The binder covered a largely nonpolar surface on a C-type lectin domain-containing protein from Archelosauria: a helix near the target's N-terminus, with adjoining loops and strands that include the end of the chain.

Target sequence: MYCASVFSLVWIFINGNSAGEKTFQANGSEGDFETSKATCSQAGGLLASPRNSAENTAIHQIVVRHNKKAFIGINDIQTEGTFKYLSGEAIRYSNWAAGEPNNGGGTEDCVEIYPDGRWNDRSCNEKRLIICEF

Starting design, a 67-residue minibinder: NALMDFLRIVAASPSFARRFRRLVRRNLQFVRRRLRRRRASGASSSAIAADEREIQELEDILRYLAN

This is the structural model for those sequences.
């Protein structure tokens, strides 16, 4: 009677971390930034992108549980020094580690979240835990 | 059944209902986009029918949670 996607949504709801109406979940794999975006899009979500402290905390708990850094859906690829969501909207909330972003030579434009919950700029070619938002 | 039991629990909590509706709506948009692409590319009738059934199921869930 019911399709597999309905049961996947129930699974995400039960097992994901929530903040407000968003649900965050790791899919168990790692990838570079482009792979992470594609993986989340193919699952019907988006690469996890914290918009406030509650959302950052929900993502942080997943990072801690896996003890792995993760990319978030924020970068300055289009305009160096101006960090934007995947939509192109400039960020307002941030949680940078001390001394970050350090402008890693203009070639390290992606953002990762550490097990301490803070953000660092990093090469988009590094492989990190994939966390999606739904 | 287990799905209906889950939906009753979700519907009983406004915060759960809002969160689960968001999940369903996002997936519905994804399946609708996939169906449009499949129709444009001449996908098999069985692939199209499967997407249509999935859309109907997701719409039914949204209708249930709206009450």
């Amino acid at each position: 009677m019911y399709c597999a996607s309905v049961f996947s949504l129930v699974w995400i709801f039960i097992n994901g971390n929530s903040a407000g109406e968003k649900t965050f979940q790791a899919n168990g794999s790692e990838g570079d930034f482009e792979t992470s975006k594609a993986t989340c899009s193919q699952a019907g979500g988006l690469l996890a992108s914290p918009r406030n402290s509650a959302e950052n905390t929900a993502i942080h708990q997943i990072v801690v549980r896996h003890n792995k850094k993760a990319f978030i859906g924020i970068n300055d690829i289009q305009t160096e020094g101006t960090f934007k969501y995947l939509s192109g909207e400039a960020i307002r909330y941030s949680n940078w580690a001390a001394g970050e972003p350090n402008n890693g030579g203009g070639t390290e434009d992606c953002v990762e979240i550490y097990p301490d919950g803070r953000w660092n700029d990093r090469s988009c070619n590094e492989k990190r835990l994939i966390i999606c938002e739904f | 059944n287990a799905l209906m039991d889950f939906l009753r629990i979700v519907a009983a909590s406004p915060s759960f209902a809002r969160r689960f509706r968001r999940l369903v709506r996002r997936n519905l948009q994804f399946v609708r986009r996939r169906l449009r692409r499949r129709r444009a590319s001449g996908a098999s009738s069985s692939a199209i029918a499967a997407d249509e059934r999935e859309i109907q199921e997701l719409e039914d869930i949204l209708r249930y949670l709206a009450n």

The target helix presented Val6, Leu9, Val10, Ile12, Phe13 and Ile14 to three binder helices. Target Tyr2, Cys3 and Ser5 lay toward one end of the site, and Glu21, Lys22 and Phe134 toward the other.

Structures and outcomes alike were computed rather than measured, with each substitution judged by how a model scored the predicted interface. Each round started from the working design, the best found up to that point.

## Round 1: position 27

Changing asparagine 27 to arginine raised the predicted affinity. Both side chains lay against target Leu9 from the binder's second helix. The difference appeared nearby, where binder Arg22 gained contact with target Phe134 and a hydrogen bond to its backbone, so the benefit may have been indirect. Arg27 entered the working design.

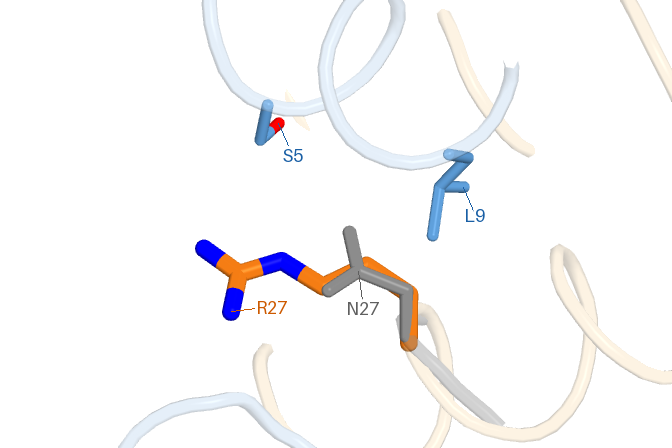
Asparagine 27 to arginine beside target Ser5 and Leu9, with the old side chain in gray, the new one in orange and target residues in blue. The close-ups each come from a single predicted structure, whose polar contacts are dashed; the description keeps to bonds found in a majority of the models.

## Round 2: position 57

Glutamate 57 to leucine left the score about level. From the third helix, the glutamate had touched target Tyr2 and Cys3 and hydrogen-bonded to the Cys3 backbone. Leucine met target Val6 instead, while binder Ile61 lost its contact with Tyr2. The new nonpolar contact may have offset these losses. Glu57 stayed.

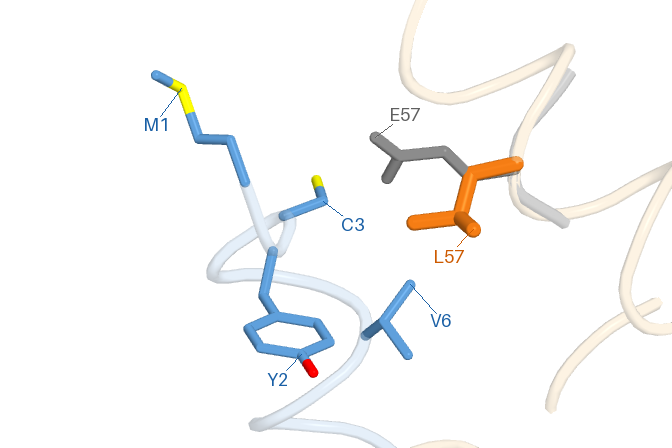
Glutamate 57 to leucine, with target Met1, Tyr2, Cys3 and Val6.

## Round 3: position 23

With leucine 23 changed to histidine, the design was far less likely to bind, by the model. The leucine had reached from the second helix into a hydrophobic cluster of target Ile12, Phe13 and Phe134. The variant could not be placed reliably, perhaps because a polar ring fitted poorly among those side chains. Leu23 was retained.

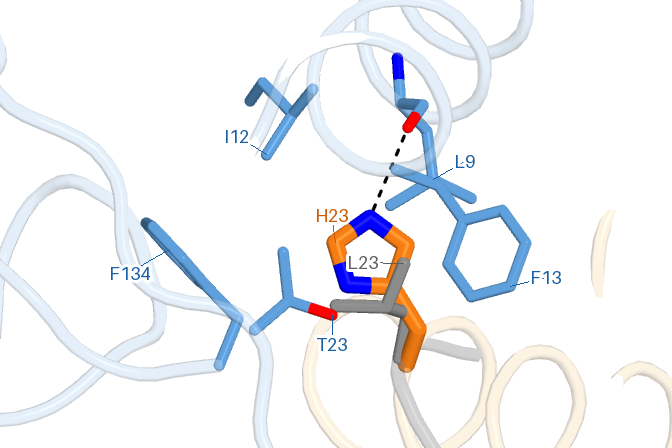
Leucine 23 to histidine among target Leu9, Ile12, Phe13 and Phe134.

## Round 4: positions 19 and 24

Arginine 19 to phenylalanine, together with valine 24 to tyrosine, was far inferior by the score. Binder Arg19 had contacted target Phe13, Ser18 and Glu21, with hydrogen bonds to the Phe13 backbone and Thr23, whereas binder Val24 only grazed target Leu9. No dependable bound arrangement emerged. Lost hydrogen bonds or crowding by tyrosine could have been responsible, and neither substitution was kept.

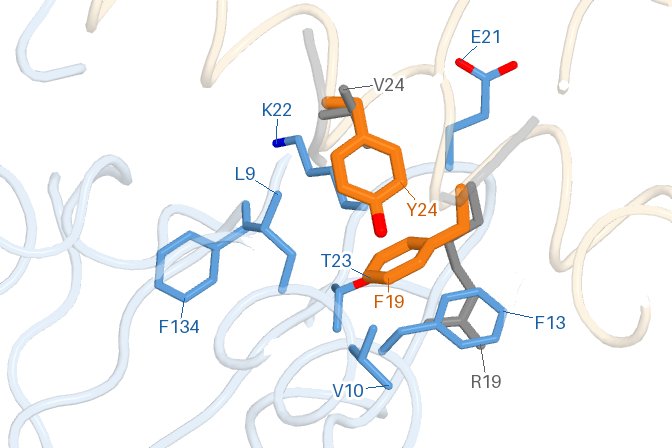
Arginine 19 to phenylalanine and valine 24 to tyrosine, laid onto the earlier design's pose near target Leu9, Phe13, Glu21 and Thr23.

## Round 5: position 6

Predicted affinity fell sharply when phenylalanine 6 was changed to isoleucine. The ring, on the first helix, had spanned target Val10, Phe13 and Ile14, but isoleucine reached only Val10. Binder Arg19 also lost its hydrogen bond to the target Phe13 backbone and its contact with Ser18. Hydrophobicity without the ring's reach was apparently insufficient, and Phe6 remained.

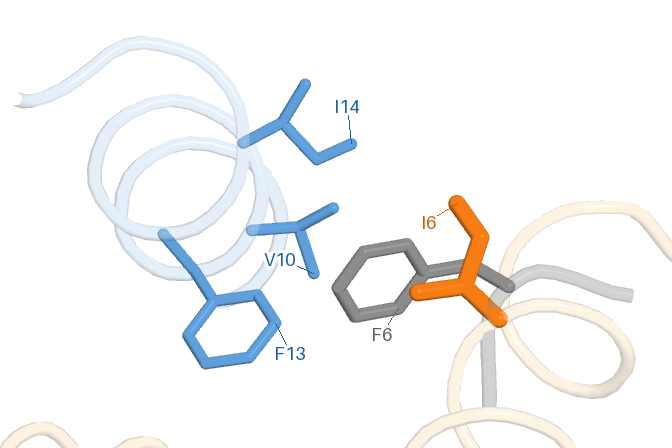
Phenylalanine 6 to isoleucine, facing target Val10, Phe13 and Ile14.

## Round 6: position 26

Arginine 26 to asparagine was expected neither to help nor to hurt. The arginine had rested on target Phe134, while the shorter asparagine only brushed that residue and target Gly44. This suggested that the contact contributed little at that stage. The working design kept Arg26.

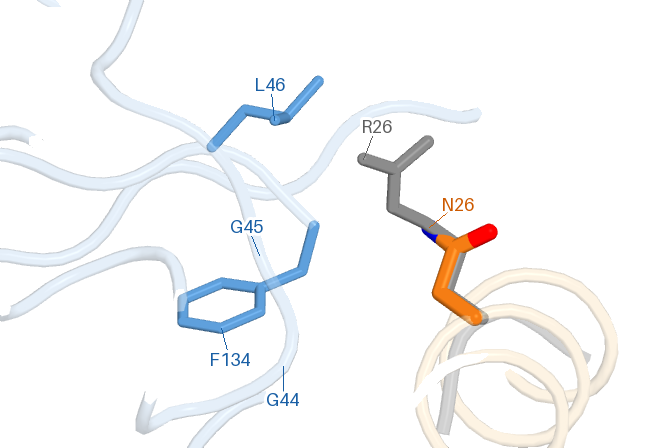
Arginine 26 to asparagine near target Gly44, Gly45, Leu46 and Phe134.

## Round 7: position 6

Phenylalanine 6 to glycine made binding much less likely, by the model. It removed the side chain that had covered target Val10, Phe13 and Ile14, and the binder's placement became uncertain. Glycine can also destabilize a helix, but the similar result with isoleucine pointed to loss of the ring as a shared cause. The substitution was dropped.

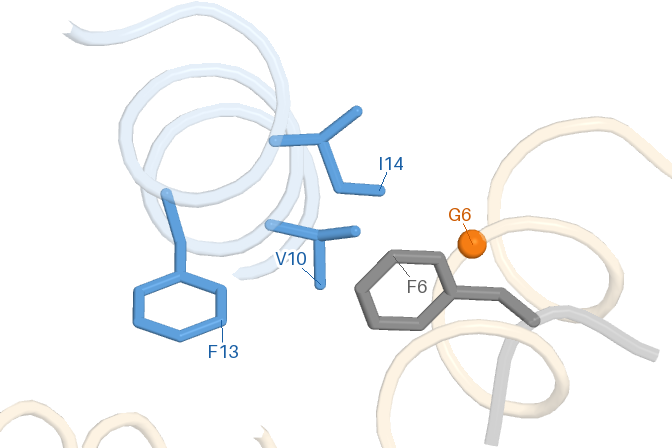
Phenylalanine 6 to glycine, with target Val10, Phe13 and Ile14.

## Round 8: position 22

Changing arginine 22 to tryptophan lowered the predicted affinity. Arginine had contacted target Glu21, Lys22 and Phe134 and hydrogen-bonded to the Phe134 backbone; tryptophan kept only Glu21. Binder Arg18 and Arg19 both lost contact with target Glu21, and Arg19 lost its hydrogen bond to target Thr23. The bulky indole may have disturbed its neighbors on the second helix, and it was not adopted.

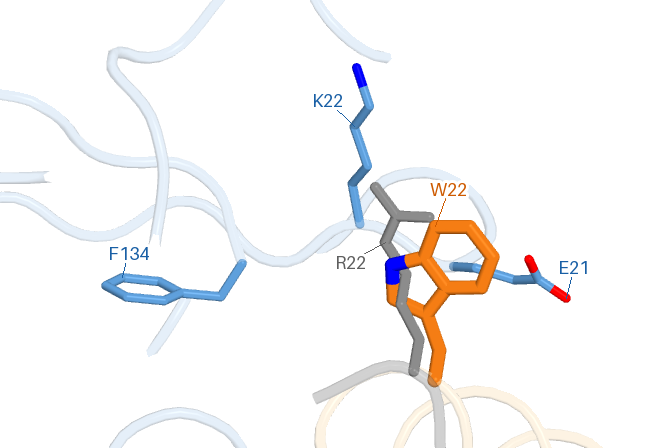
Arginine 22 to tryptophan beside target Glu21, Lys22 and Phe134.

## Round 9: positions 3 and 23

Leucine 3 to alanine and leucine 23 to serine were together expected to hurt. On the first helix, alanine kept target Tyr2 but lost Val6, while serine kept target Phe13 but lost Ile12 and Phe134. Binder Phe6 and Val10 also came away from Phe13. New hydrogen bonds, from binder Ser15 to target Glu21 and binder Arg19 to target Ser18, apparently could not replace the nonpolar packing. The two effects were not separated, and both leucines stayed.

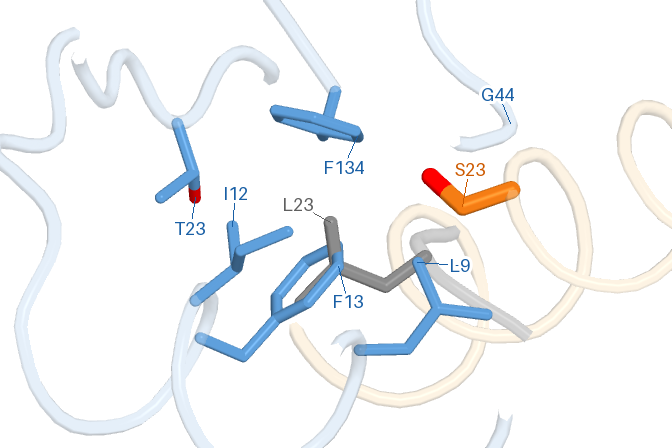
Leucine 23 to serine among target Leu9, Ile12, Phe13 and Phe134.

## Round 10: position 22

Arginine 22 to histidine was superior by the score. Like tryptophan, histidine touched only target Glu21, giving up Lys22, Phe134 and the backbone hydrogen bond. Binder Arg18 lost target Glu21, and binder Ile61 lost target Tyr2. These losses did not explain the gain, although the smaller ring spared the binder Arg19 contacts lost with tryptophan. His22 was carried forward.

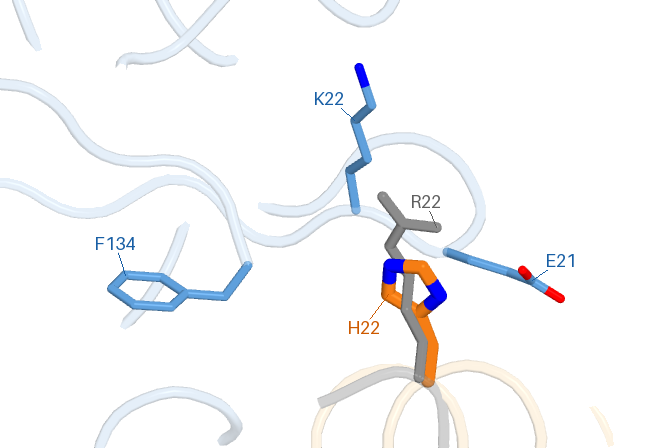
Arginine 22 to histidine beside target Glu21, Lys22 and Phe134.

## Round 11: position 16

Predicted affinity was essentially unchanged by phenylalanine 16 to aspartate. Both residues contacted target Phe13 from the second helix. That a small charged group could stand in for the ring suggested that this approach to Phe13 did not depend on aromatic packing. The working design was left as it was.

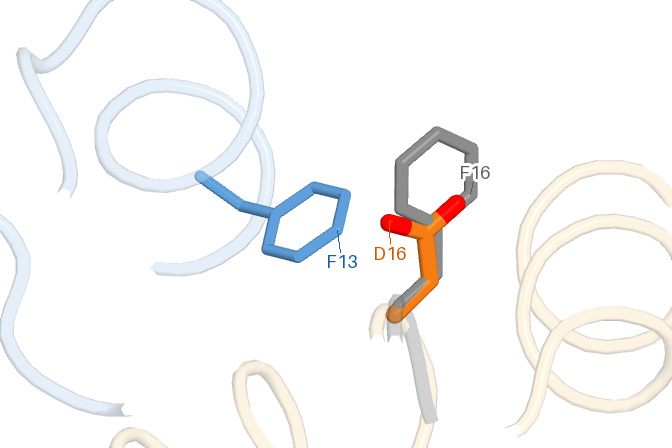
Phenylalanine 16 to aspartate next to target Phe13.

## Round 12: position 61

Isoleucine 61 to phenylalanine was expected to hurt greatly. Isoleucine had touched target Val6 from the third helix; the ring added Tyr2, and binder Leu23 and Val24 gained target Leu9. However, binder Leu3 lost target Val6, binder Val10 lost target Phe13, and binder Arg19 lost its hydrogen bond to the Phe13 backbone. The larger side chain may have shifted the binder along the site. Ile61 was retained.

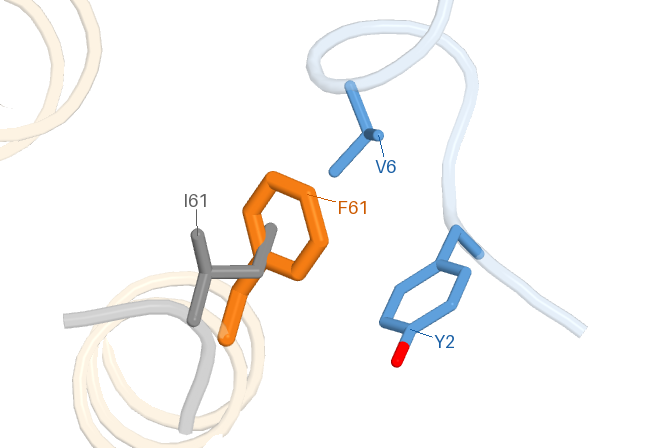
Isoleucine 61 to phenylalanine, with target Tyr2 and Val6.

## Round 13: position 53

Arginine 53 to aspartate made no appreciable difference to the score. Neither side chain held a consistent contact with the target, which probably explained why reversing the charge at this third-helix position mattered so little. The substitution was not taken up.

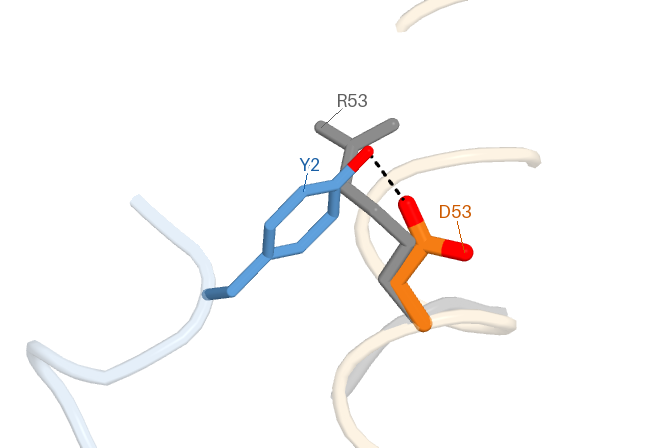
Arginine 53 to aspartate, shown with target Tyr2.

## Round 14: positions 16 and 57

Combining phenylalanine 16 to leucine with glutamate 57 to isoleucine made the design less likely to bind, by the model. Position 16 still met target Phe13, and position 57 only skimmed target Cys3 and Val6 both before and after. The contacts offered no explanation, and earlier single substitutions at these positions had been neutral. The pair was set aside.

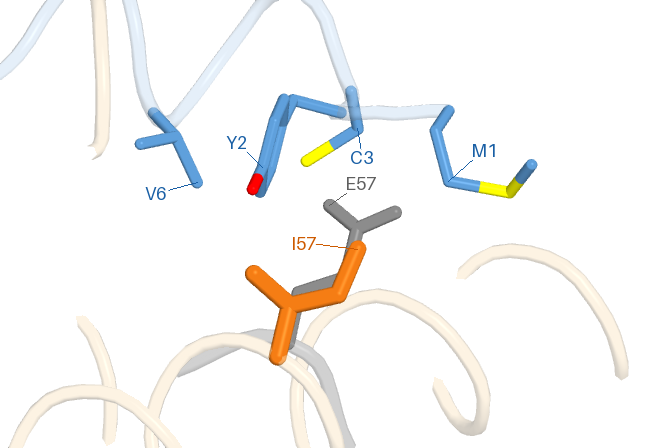
Glutamate 57 to isoleucine near target Met1, Tyr2, Cys3 and Val6.

## Round 15: position 22

After histidine 22 was changed to tyrosine, the design was about as likely to bind, by the model. Tyrosine kept target Glu21 and recovered Lys22 and Phe134, which arginine had once touched. Wider contact here thus did not appear to bring an advantage. His22 stayed.

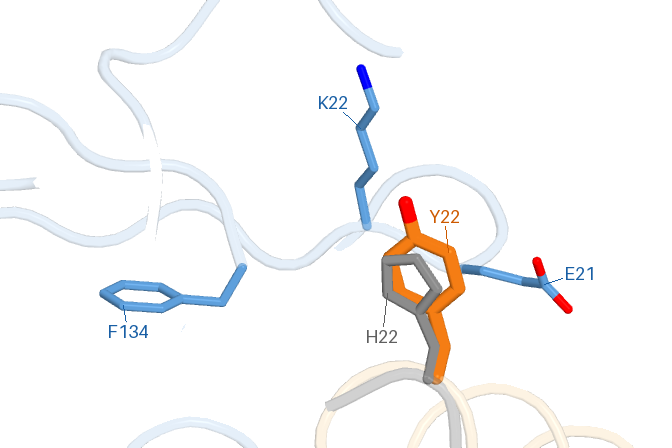
Histidine 22 to tyrosine beside target Glu21, Lys22 and Phe134.

## Round 16: position 54

Glutamate 54 to phenylalanine scored on a par with the working design. From the third helix, glutamate had touched target Cys3 and hydrogen-bonded to Ser5; the ring lay against Ser5 and Val6 instead. Binder Arg27 gained hydrogen bonds to target Ser8 and the Ala43 backbone, which may have helped compensate. Glu54 was kept.

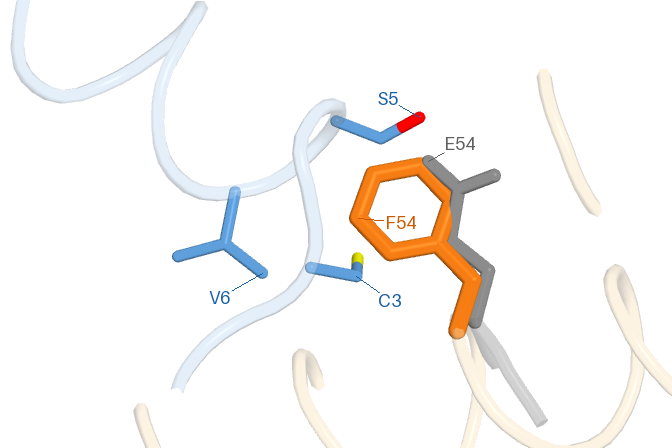
Glutamate 54 to phenylalanine, with target Cys3, Ser5 and Val6.

## Round 17: positions 16 and 19

Phenylalanine 16 to glutamate, paired with arginine 19 to asparagine, gave higher predicted affinity. Glutamate maintained the contact with target Phe13. Asparagine kept target Phe13 and Ser18 but lost Glu21 and the hydrogen bonds to Thr23 and the Phe13 backbone, and binder Val10 also left Phe13.

Meanwhile, binder Leu23 gained target Leu9, and binder Arg26 formed a salt bridge with target Glu133 and a hydrogen bond to the Phe134 backbone. The second helix may have settled more favorably, though neither substitution could be credited alone. Both joined the working design.

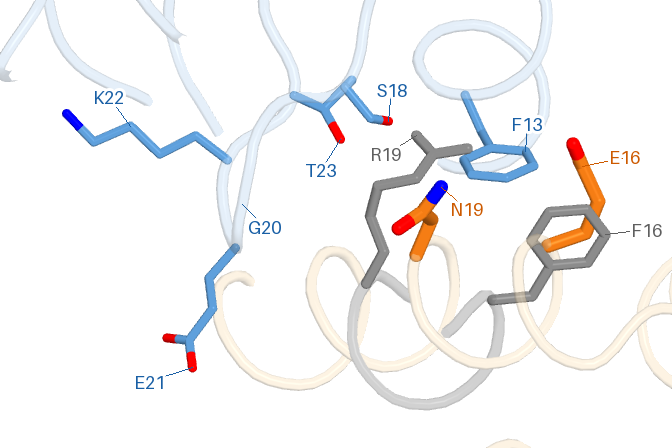
Arginine 19 to asparagine and phenylalanine 16 to glutamate near target Phe13, Ser18, Glu21 and Thr23.

## Round 18: position 54

Glutamate 54 to leucine was far inferior by the score. Glutamate had contacted target Cys3 and hydrogen-bonded to Ser5, and the model found no convincing placement for the variant. Losing that bond was an incomplete explanation, since phenylalanine had been tolerated. Leucine may have lacked the ring's compensating contacts, or the newer working design may have relied more on Glu54, which stayed.

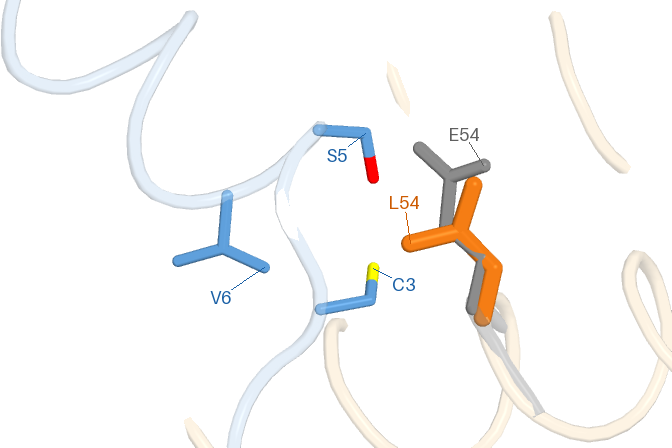
Glutamate 54 to leucine, laid onto the earlier design's pose beside target Cys3, Ser5 and Val6.

## The final design and the target's preferences

The best design came from round 17 and was far superior to the start by the score. It carried phenylalanine 16 to glutamate, arginine 19 to asparagine, arginine 22 to histidine and asparagine 27 to arginine, all on the second helix.

Final sequence: NALMDFLRIVAASPSEARNFRHLVRRRLQFVRRRLRRRRASGASSSAIAADEREIQELEDILRYLAN

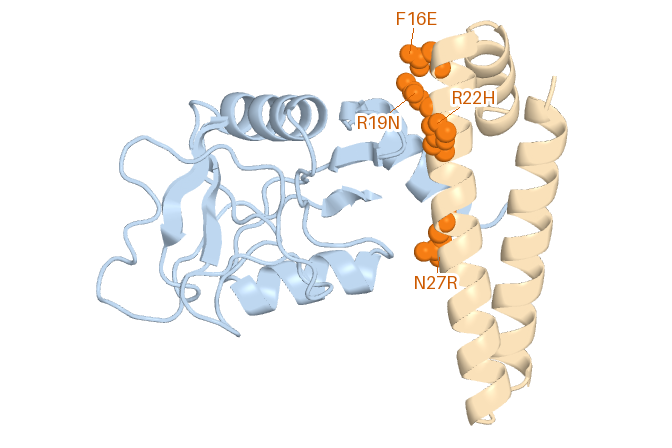
The whole final complex, with the target in pale blue, the binder in pale orange and side chains that differ from the start as orange spheres.

The predictions favored a hydrophobic core around target Phe13. Binder Phe6 supplied an aromatic ring across target Val10, Phe13 and Ile14, and binder Leu23 a nonpolar side chain among target Leu9, Ile12, Phe13 and Phe134. Binder Leu3 and Phe20 extended this packing, though Leu3 was never changed alone and Phe20 was untested.

Around that core, the model preferred polar binder residues: histidine at 22 beside target Glu21, with tyrosine comparable, arginine at 27 over target Leu9, and Glu16 paired with Asn19. Binder Arg26 reached target Glu133 in the final design, although it had been replaceable earlier. Glutamate at 54, bonded to target Ser5, was the safer choice there, while positions 53 and 57 each tolerated a single substitution.

The predictions argued against shrinking binder Phe6, making position 23 polar, or placing tryptophan at 22, leucine at 54, phenylalanine at 61, or aromatic rings at 19 and 24 together.